Q: The target is a type II toxin-antitoxin system VapC family toxin from an Acidimicrobiales bacterium.

Target sequence: MSGGLLYVDTSALLRRYVAAPHRLMVVEAMEATSVWVASTLTRTEILLALQEVVVSPEQLSVLWATVRGEWDAFWEVPIDQRCLNRAVDIGGQFGLGTIDALQLAAADRLPRPARFLTLERQQIPAAAELGFEVISALDATQ

Starting minibinder: MSIREIVRKFKEFIEENFAELMGMTPSEQKEAFKDFFEELDEDLSEEEMEELAEIFLALLKIWKPR

Predicted starting complex, target first:
């Protein structure tokens, strides 16, 4: 098994479904990992993001169906009170906005070792400090 | 069988057997998971089944059934 455990942030997951920069890196990282994890928040964010960027109603309907069909293959982390409380700690510690903090709080529930896939620069230092192997195309800033 | 289909079927297995699984020790749960994967896909190696079982044993702790 080539796998392990991958938490997929919304910023990266969107690239799986649309033609955009870094799509190949995202698809390759996901296919290299056995178990994909995302939060309940991520599902909502992806469906809304597709609605915002996809002009054709017919194409949007197909993409929504694709996301919903693939979602059954994700392990979903609930946004429960524990996650909400942890997000406050993480957001305060790393100076993150609410959505970024919630993504990291959801990922923090995972056992380590685990990988964290993101295209949000501000998440990278926090994910690394939390013990993840961070995968991103945007790791050029130190 | 693809890994994604295996994961999907595993989640169905958990939902259908949750009460029984919660009455097991972690070691018993792990063996149940390996038995499930072996029955599901004969092409999975012992190493692959072991790794999957370990991952899902850990993830079960964050699953919140209804």
């Amino acid at each position: 098994m080539s796998g392990g455990l991958l938490y997929v942030d919304t910023s990266a997951l969107l690239r799986r479904y649309v033609a955009a920069p870094h799509r190949l890196m995202v698809v390759e990282a996901m296919e290299a990992t056995s178990v994909w994890v995302a939060s309940t928040l991520t599902r909502t964010e992806i469906l809304l993001a597709l609605q915002e960027v996809v002009v054709s109603p017919e194409q949007l309907s197909v993409l929504w169906a694709t996301v919903r069909g693939e979602w059954d293959a994700f392990w979903e982390v609930p946004i429960d009170q524990r996650c909400l409380n942890r997000a406050v700690d993480i957001g305060g510690q790393f100076g993150l906005g609410t959505i970024d903090a919630l993504q990291l709080a959801a990922a923090d529930r995972l056992p380590r070792p685990a990988r964290f896939l993101t295209l949000e620069r501000q998440q990278i230092p926090a994910a690394a400090e939390l013990g993840f192997e961070v995968i991103s195309a945007l790791d050029a800033t130190q | 069988m693809s890994i994604r289909e295996i994961v999907r079927k595993f989640k169905e297995f958990i939902e259908e057997n949750f009460a029984e699984l919660m009455g097991m020790t972690p070691s018993e749960q792990k063996e149940a998971f390996k038995d499930f994967f072996e029955e599901l896909d004969e092409d999975l190696s012992e190493e692959e089944m072991e790794e999957l079982a370990e991952i899902f044993l850990a993830l079960l702790k964050i699953w919140k059934p209804r």

All structures and binding effects here are inferred by computation, not observed.

What does F10Y/L60F do in the first trial?

A: It is predicted to bind more weakly, so the starting design remains the template, the running best. Binder Phe10 originally rests against target Trp75, which Leu60 grazes. Larger side chains may crowd that ring, but the variant has no reliable pose to confirm this.

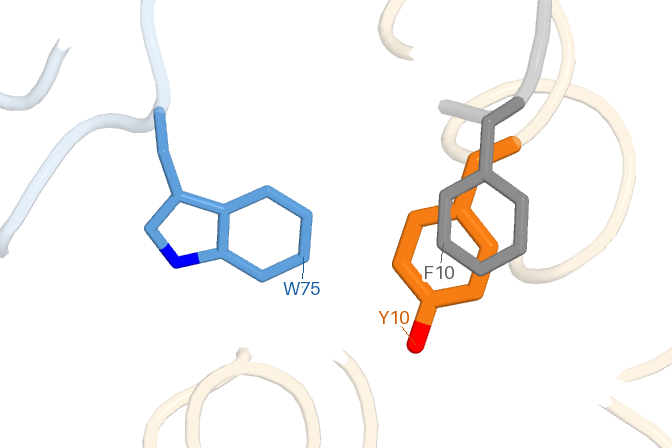
F10Y beside target Trp75, with the old side chain gray, the new one orange and the target blue. Only one of the repeated predictions is pictured each time, with dashes for its possible hydrogen bonds; some don't hold up in repeat predictions, and the text doesn't count them.

Q: What about R4E/E51K/L59I?

A: Predicted affinity is far lower. In the template, Arg4 lies against target Trp36 and Ala73, Glu51 against target Met1, and Leu59 against target Leu5 and Trp75. The variant cannot be placed confidently, leaving the charge reversals and the altered branching all suspect.

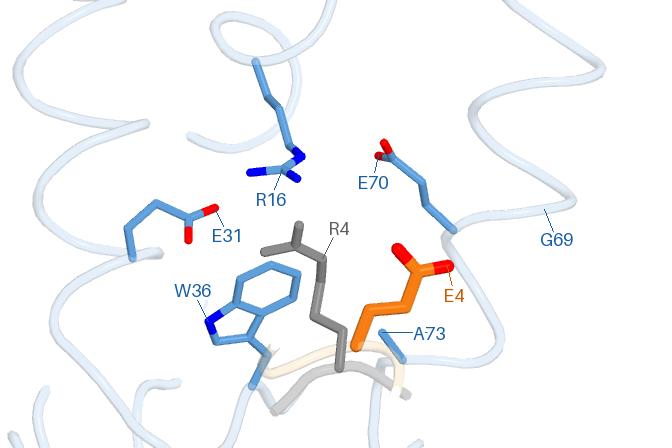
R4E with target Arg16, Trp36, Glu70 and Ala73.

Q: And I3M/E48I?

A: The predicted effect is positive, and this becomes the template. Binder Met3 meets target Ser34 as isoleucine did, while position 48, previously without a steady partner, now brushes target Gly3. These small changes hardly explain the gain.

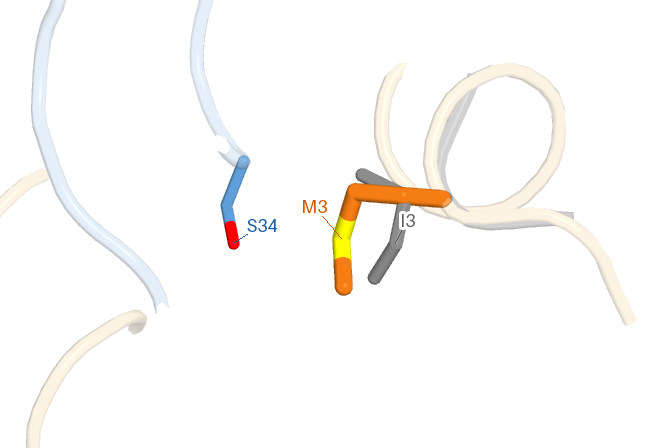
I3M beside target Ser34.

Q: How does P65E/R66S fare, at the binder's C-terminus?

A: Predicted affinity is about the same, so the template stays. Neither old residue has a steady contact. Glu65 forms salt bridges with target Arg82 and Arg109, and Ser66 meets target Pro78 and Asp80, but some contacts with target Trp75 disappear, possibly offsetting this.

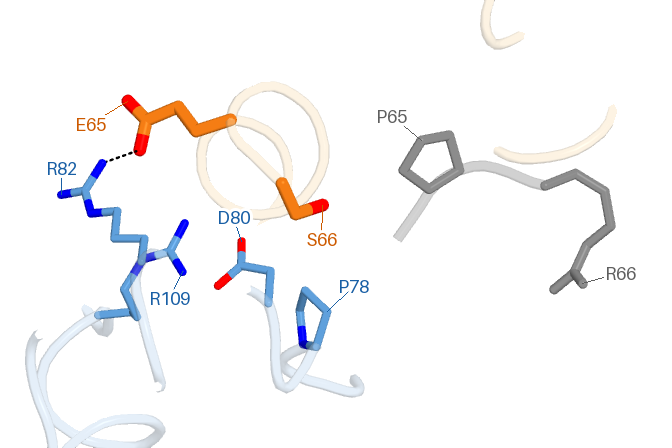
P65E/R66S with target Pro78, Asp80, Arg82 and Arg109, the old binder overlaid on the new pose.

Q: What happens with R4P/A58G?

A: The prediction is roughly level, and neither substitution is kept. Pro4 retains contact with target Trp36 but lacks arginine's hydrogen bonds to the target backbone, and Gly58 only skims target Pro111. New packing by binder Arg8 and Leu59 may compensate.

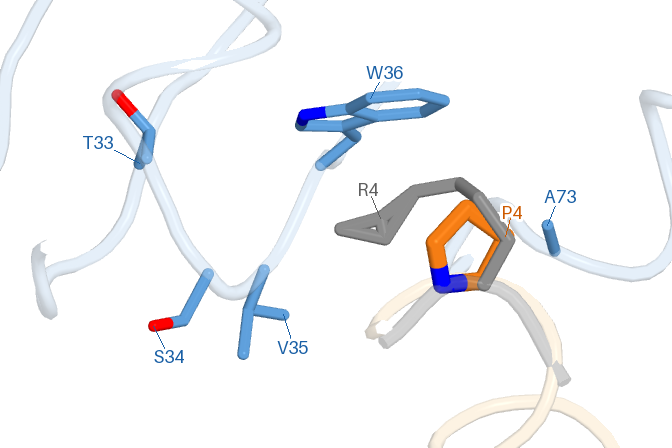
R4P with target Thr33, Ser34, Trp36 and Ala73.

Q: And the trial of E15F/L57V/P65E?

A: It comes out ahead in the prediction and becomes the template. Binder positions 15 and 57 have no steady target contact before or after. Glu65 pairs with target Arg82, and binder Ile62 shifts from target Trp75 to Val77 and Arg109. Charge pairing plausibly helps, though P65E brings no net gain alongside R66S, so it cannot take sole credit.

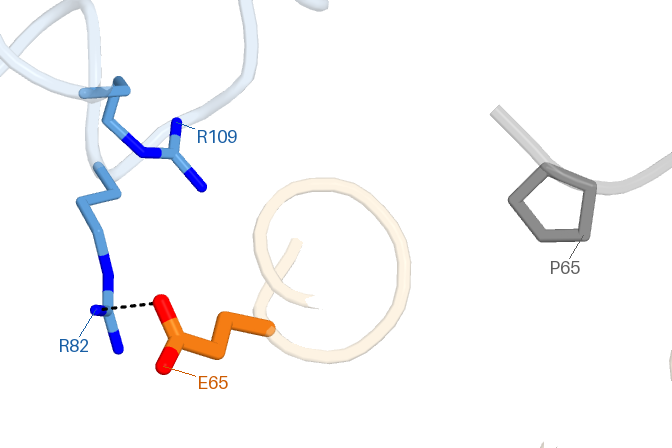
P65E with target Arg82 and Arg109, the old binder overlaid on the new pose.

Q: What does V7H/I55V/W63V do?

A: The predicted effect is strongly negative, with no dependable pose. The template sets Val7 against target Ala73, Ile55 against target Gly4, Leu5 and Val35, and Trp63 against target Trp75, Glu76 and Pro78. A larger, polar histidine may fit poorly, and both new valines offer less packing surface.

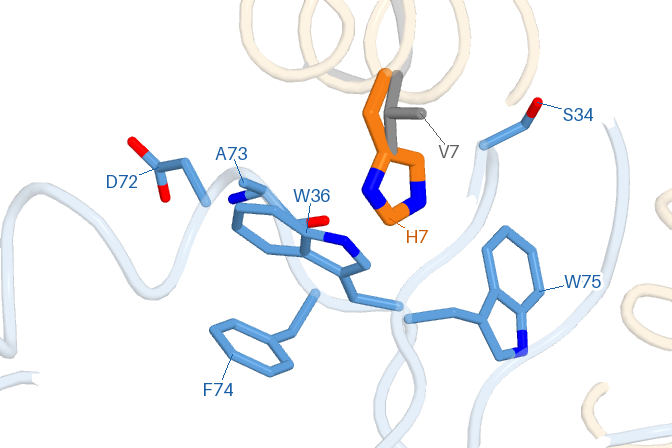
V7H with target Trp36, Ala73 and Trp75.

Q: How about I48K/K64A?

A: This is predicted to bind more tightly, and both substitutions carry forward. Ile48 has no steady contact in the current template, whereas the long, polar Lys48 hydrogen-bonds to target Ser34. That bond may explain the gain, since binder position 64 remains unengaged.

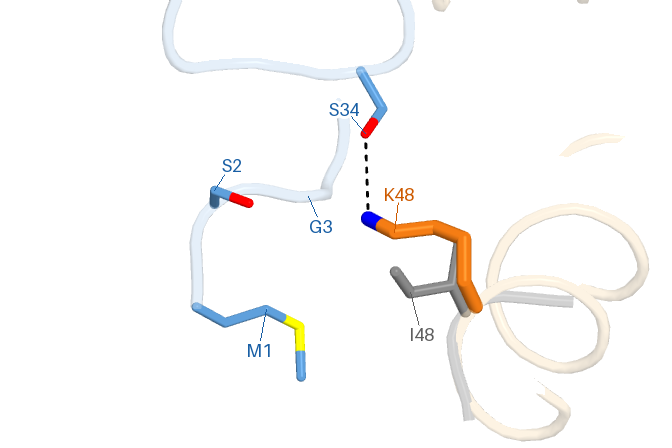
I48K with target Ser2, Gly3 and Ser34.

Q: And R8M/E65L?

A: It comes out far behind in the prediction. Binder Met8 keeps arginine's contact with target Asp72 and adds Ala73, but uncharged Leu65 loses the salt bridges to target Arg82 and Arg109, probably the greater cost.

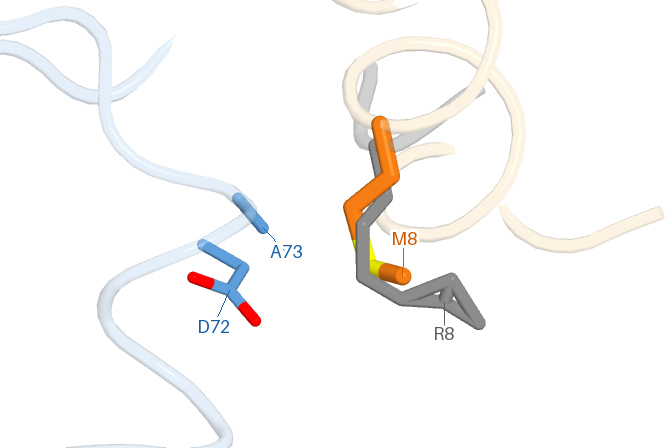
R8M with target Asp72 and Ala73.

Q: What comes of A58G/W63A/R66S?

A: Predicted affinity is higher, making this the template. Binder position 66 trades packing against target Pro78 for a hydrogen bond to Asp80, whose carboxylate suits a serine hydroxyl. Gly58 loosens its contact with target Pro111, and Ala63 gives up all of tryptophan's contacts. That large ring appears dispensable here, though the contacts only partly explain the gain.

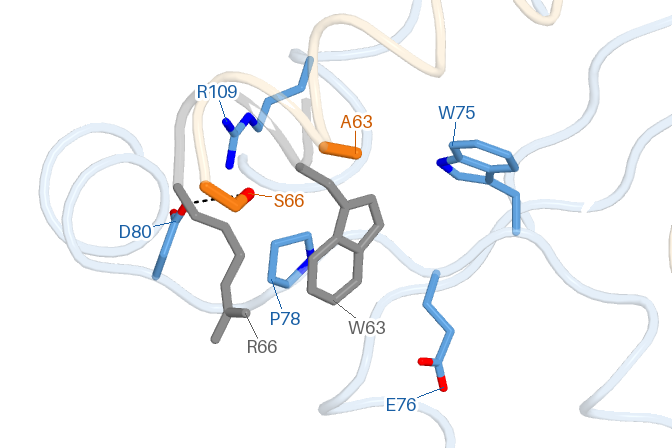
R66S and W63A with target Trp75, Glu76, Pro78 and Asp80.

Q: What about E51D/I55G?

A: The predicted effect is negative. Binder Asp51 settles against target Gly3, which glutamate only brushes, but Gly55 loses isoleucine's packing against target Gly4, Leu5 and Val35. Glycine probably leaves a gap and may destabilize the binder's third helix.

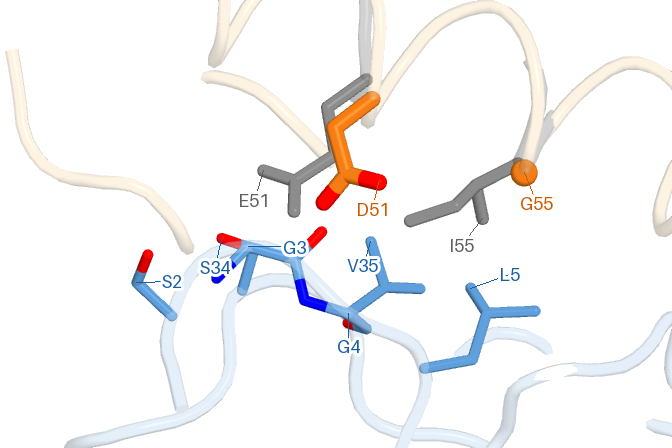
E51D/I55G with target Gly3, Gly4, Leu5 and Val35.

Q: And I55Y/L59H/E65K?

A: It is predicted to bind much more weakly, and its placement is uncertain. The template's Leu59 sits among target Leu5, Val37, Trp75 and Leu110, a hydrophobic patch unlikely to suit histidine. Tyr55 may crowd the space isoleucine fills, and Lys65 would bring positive charge toward the target arginines.

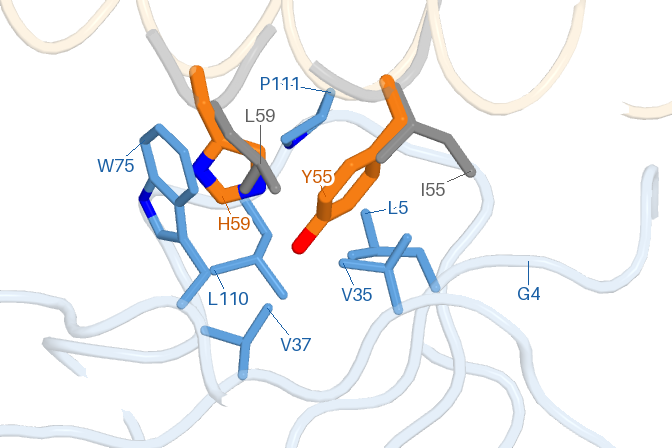
L59H and I55Y with target Leu5, Val35, Trp75 and Leu110, the variant overlaid on the earlier pose.

Q: How does R4A/L59F/I62M compare?

A: Predicted affinity is far lower. Binder Phe59 touches more of the target than leucine does, but Ala4 loses target Ser34 and Trp36, and Met62 loses target Val77 and Leu110. The salt bridge to target Arg109 also goes, suggesting that extra contact in one place comes with a poorer overall fit.

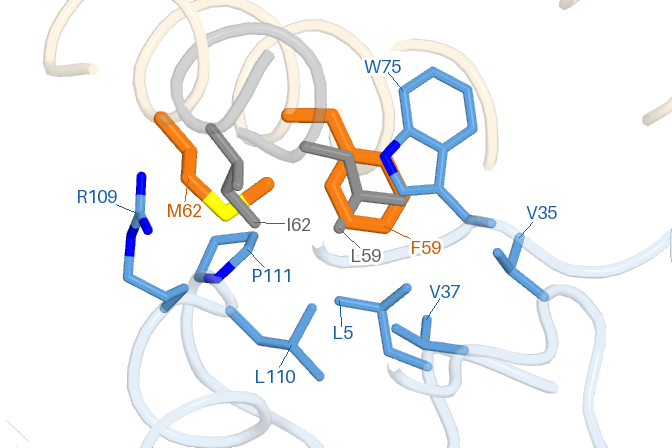
L59F and I62M with target Leu5, Val37, Trp75, Arg109 and Leu110.

Q: What does K11W/S66A do?

A: It falls far behind in the prediction. Binder Lys11 hydrogen-bonds to the backbone of target Asp72 and Phe74, while tryptophan keeps only the packing against Trp75. Ala66 has no hydroxyl for target Asp80. Either loss could matter.

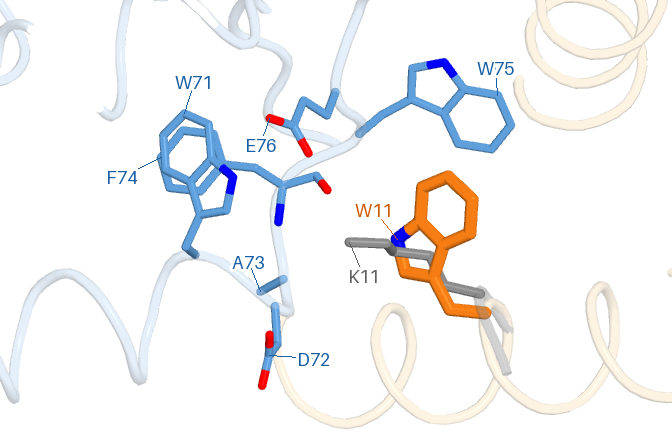
K11W with target Asp72, Phe74 and Trp75.

Q: And E65R/S66A?

A: This variant is predicted to bind more weakly. Binder Arg65 cannot pair with target Arg82 and Arg109 as glutamate does, and merely grazes Asp80. Ala66 again forfeits serine's hydrogen bond.

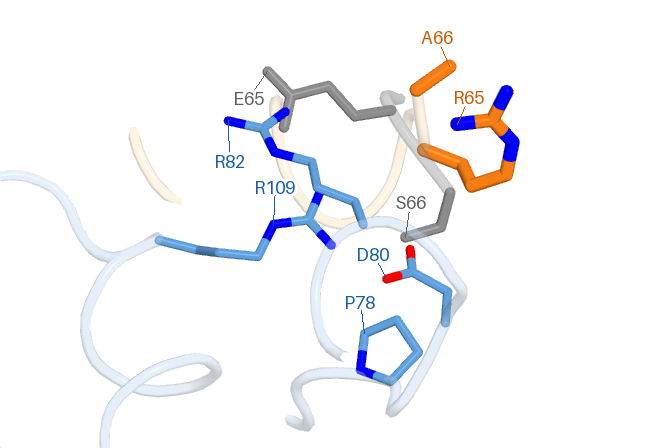
E65R/S66A with target Asp80, Arg82 and Arg109.

Q: What happens with F56L/E65M?

A: The predicted effect is strongly negative. The smaller binder Leu56 still reaches target Trp75 but no longer Val35, and neutral Met65 has no steady contact to replace the salt bridges. The trial cannot separate these losses.

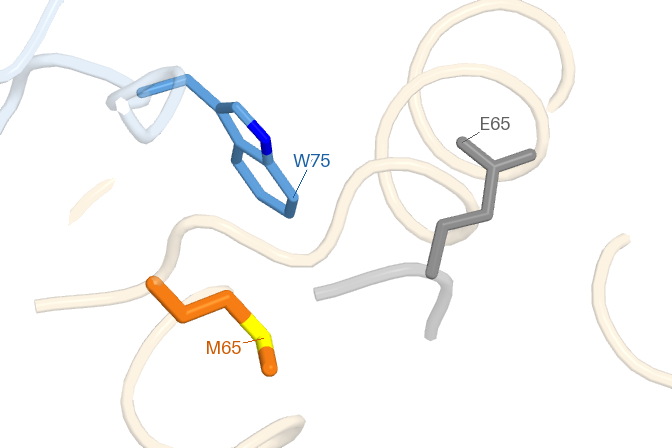
E65M with target Trp75, the old binder overlaid on the new pose.

Q: How about R4E/V7I/I62F?

A: Predicted affinity is much lower. Binder Glu4 loses target Ser34 and Trp36 and sits near Glu70, where like charges probably repel. Ile7 keeps valine's contact with target Ala73, while Phe62 no longer meets target Leu110.

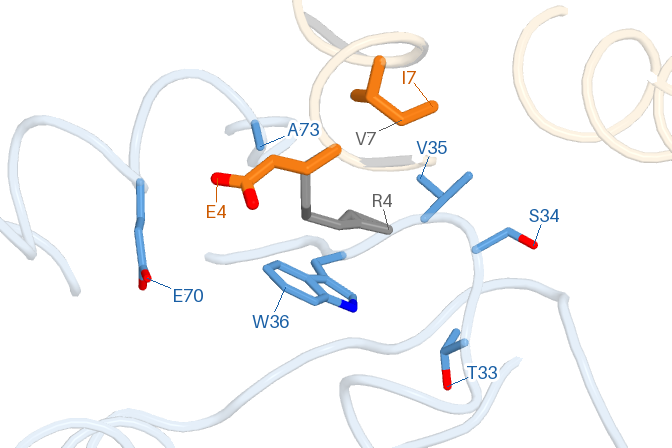
R4E and V7I with target Ser34, Trp36, Glu70 and Ala73.

Q: And E51P/E65Y/S66R?

A: The prediction puts it far behind. Binder Tyr65 only skims target Arg82, without salt bridges, and Arg66 swaps the bond to target Asp80 for packing against Pro78. Pro51 loses glutamate's light contacts and may distort the helix, as nearby binder Lys48 also loses its hydrogen bond.

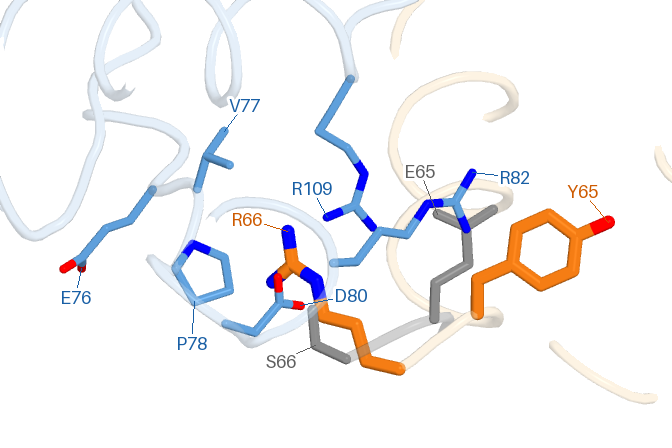
E65Y and S66R with target Pro78, Asp80, Arg82 and Arg109.

Q: What does R4D/K11E do?

A: It is predicted to bind far more weakly. Binder Asp4 keeps only target Ala73, and Glu11 loses the hydrogen bonds to target Asp72 and Phe74. Carboxylates cannot donate hydrogen bonds to backbone carbonyls as arginine and lysine can, a likely reason.

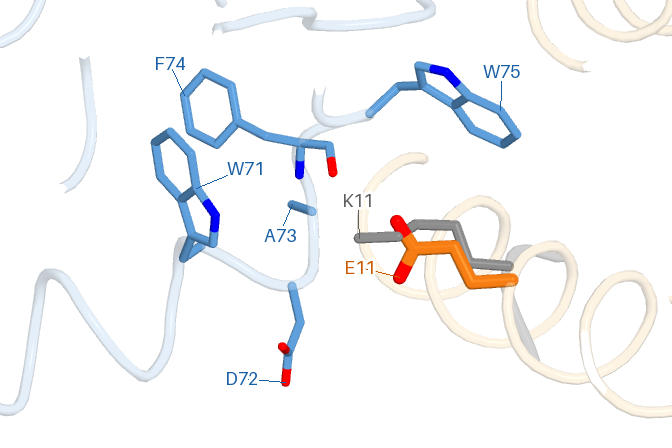
K11E with target Asp72, Phe74 and Trp75.

Q: Which design is best overall?

A: The template carrying I3M/E15F/E48K/L57V/A58G/W63A/K64A/P65E/R66S. Its predicted affinity is far higher than the starting design's, and its interface is modelled with confidence.

Final sequence: MSMREIVRKFKEFIFENFAELMGMTPSEQKEAFKDFFEELDEDLSEEKMEELAEIFVGLLKIAAES

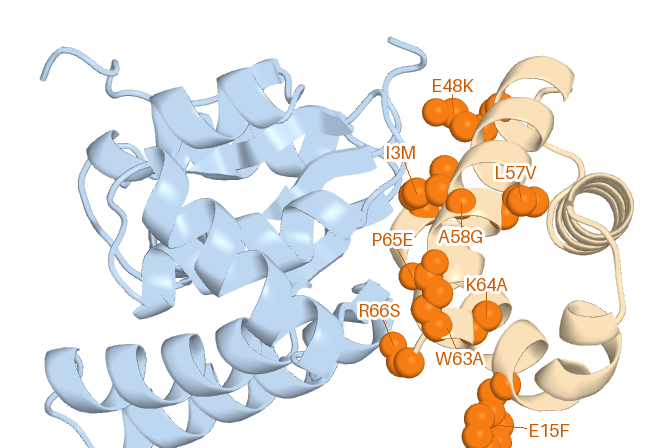
The final complex, with the target pale blue, the binder pale orange and side chains that differ from the start as orange spheres.

Q: What does this target want from a binder?

A: Since the substitutions come in groups, each position's preference is an inference. On the binder's first helix, the predictions favor long, positive hydrogen-bond donors facing the target backbone: Lys11, Arg8 and Arg4, although proline at position 4 is tolerated in an earlier template. A compact Val7 covers target Ala73.

On the third helix, they favor hydrophobic Ile55, Phe56, Leu59 and Ile62 over the target patch of Leu5, Val35, Val37, Trp75, Val77 and Leu110. Polar partners flank this core: binder Lys48 for target Ser34, Glu65 for target Arg82 and Arg109, and Ser66 for target Asp80.

The predictions disfavor variants that put acids at binder position 4 or 11, shrink Ile55 or Phe56, introduce aromatic rings at 55, 59 or 62, or remove the negative charge at 65.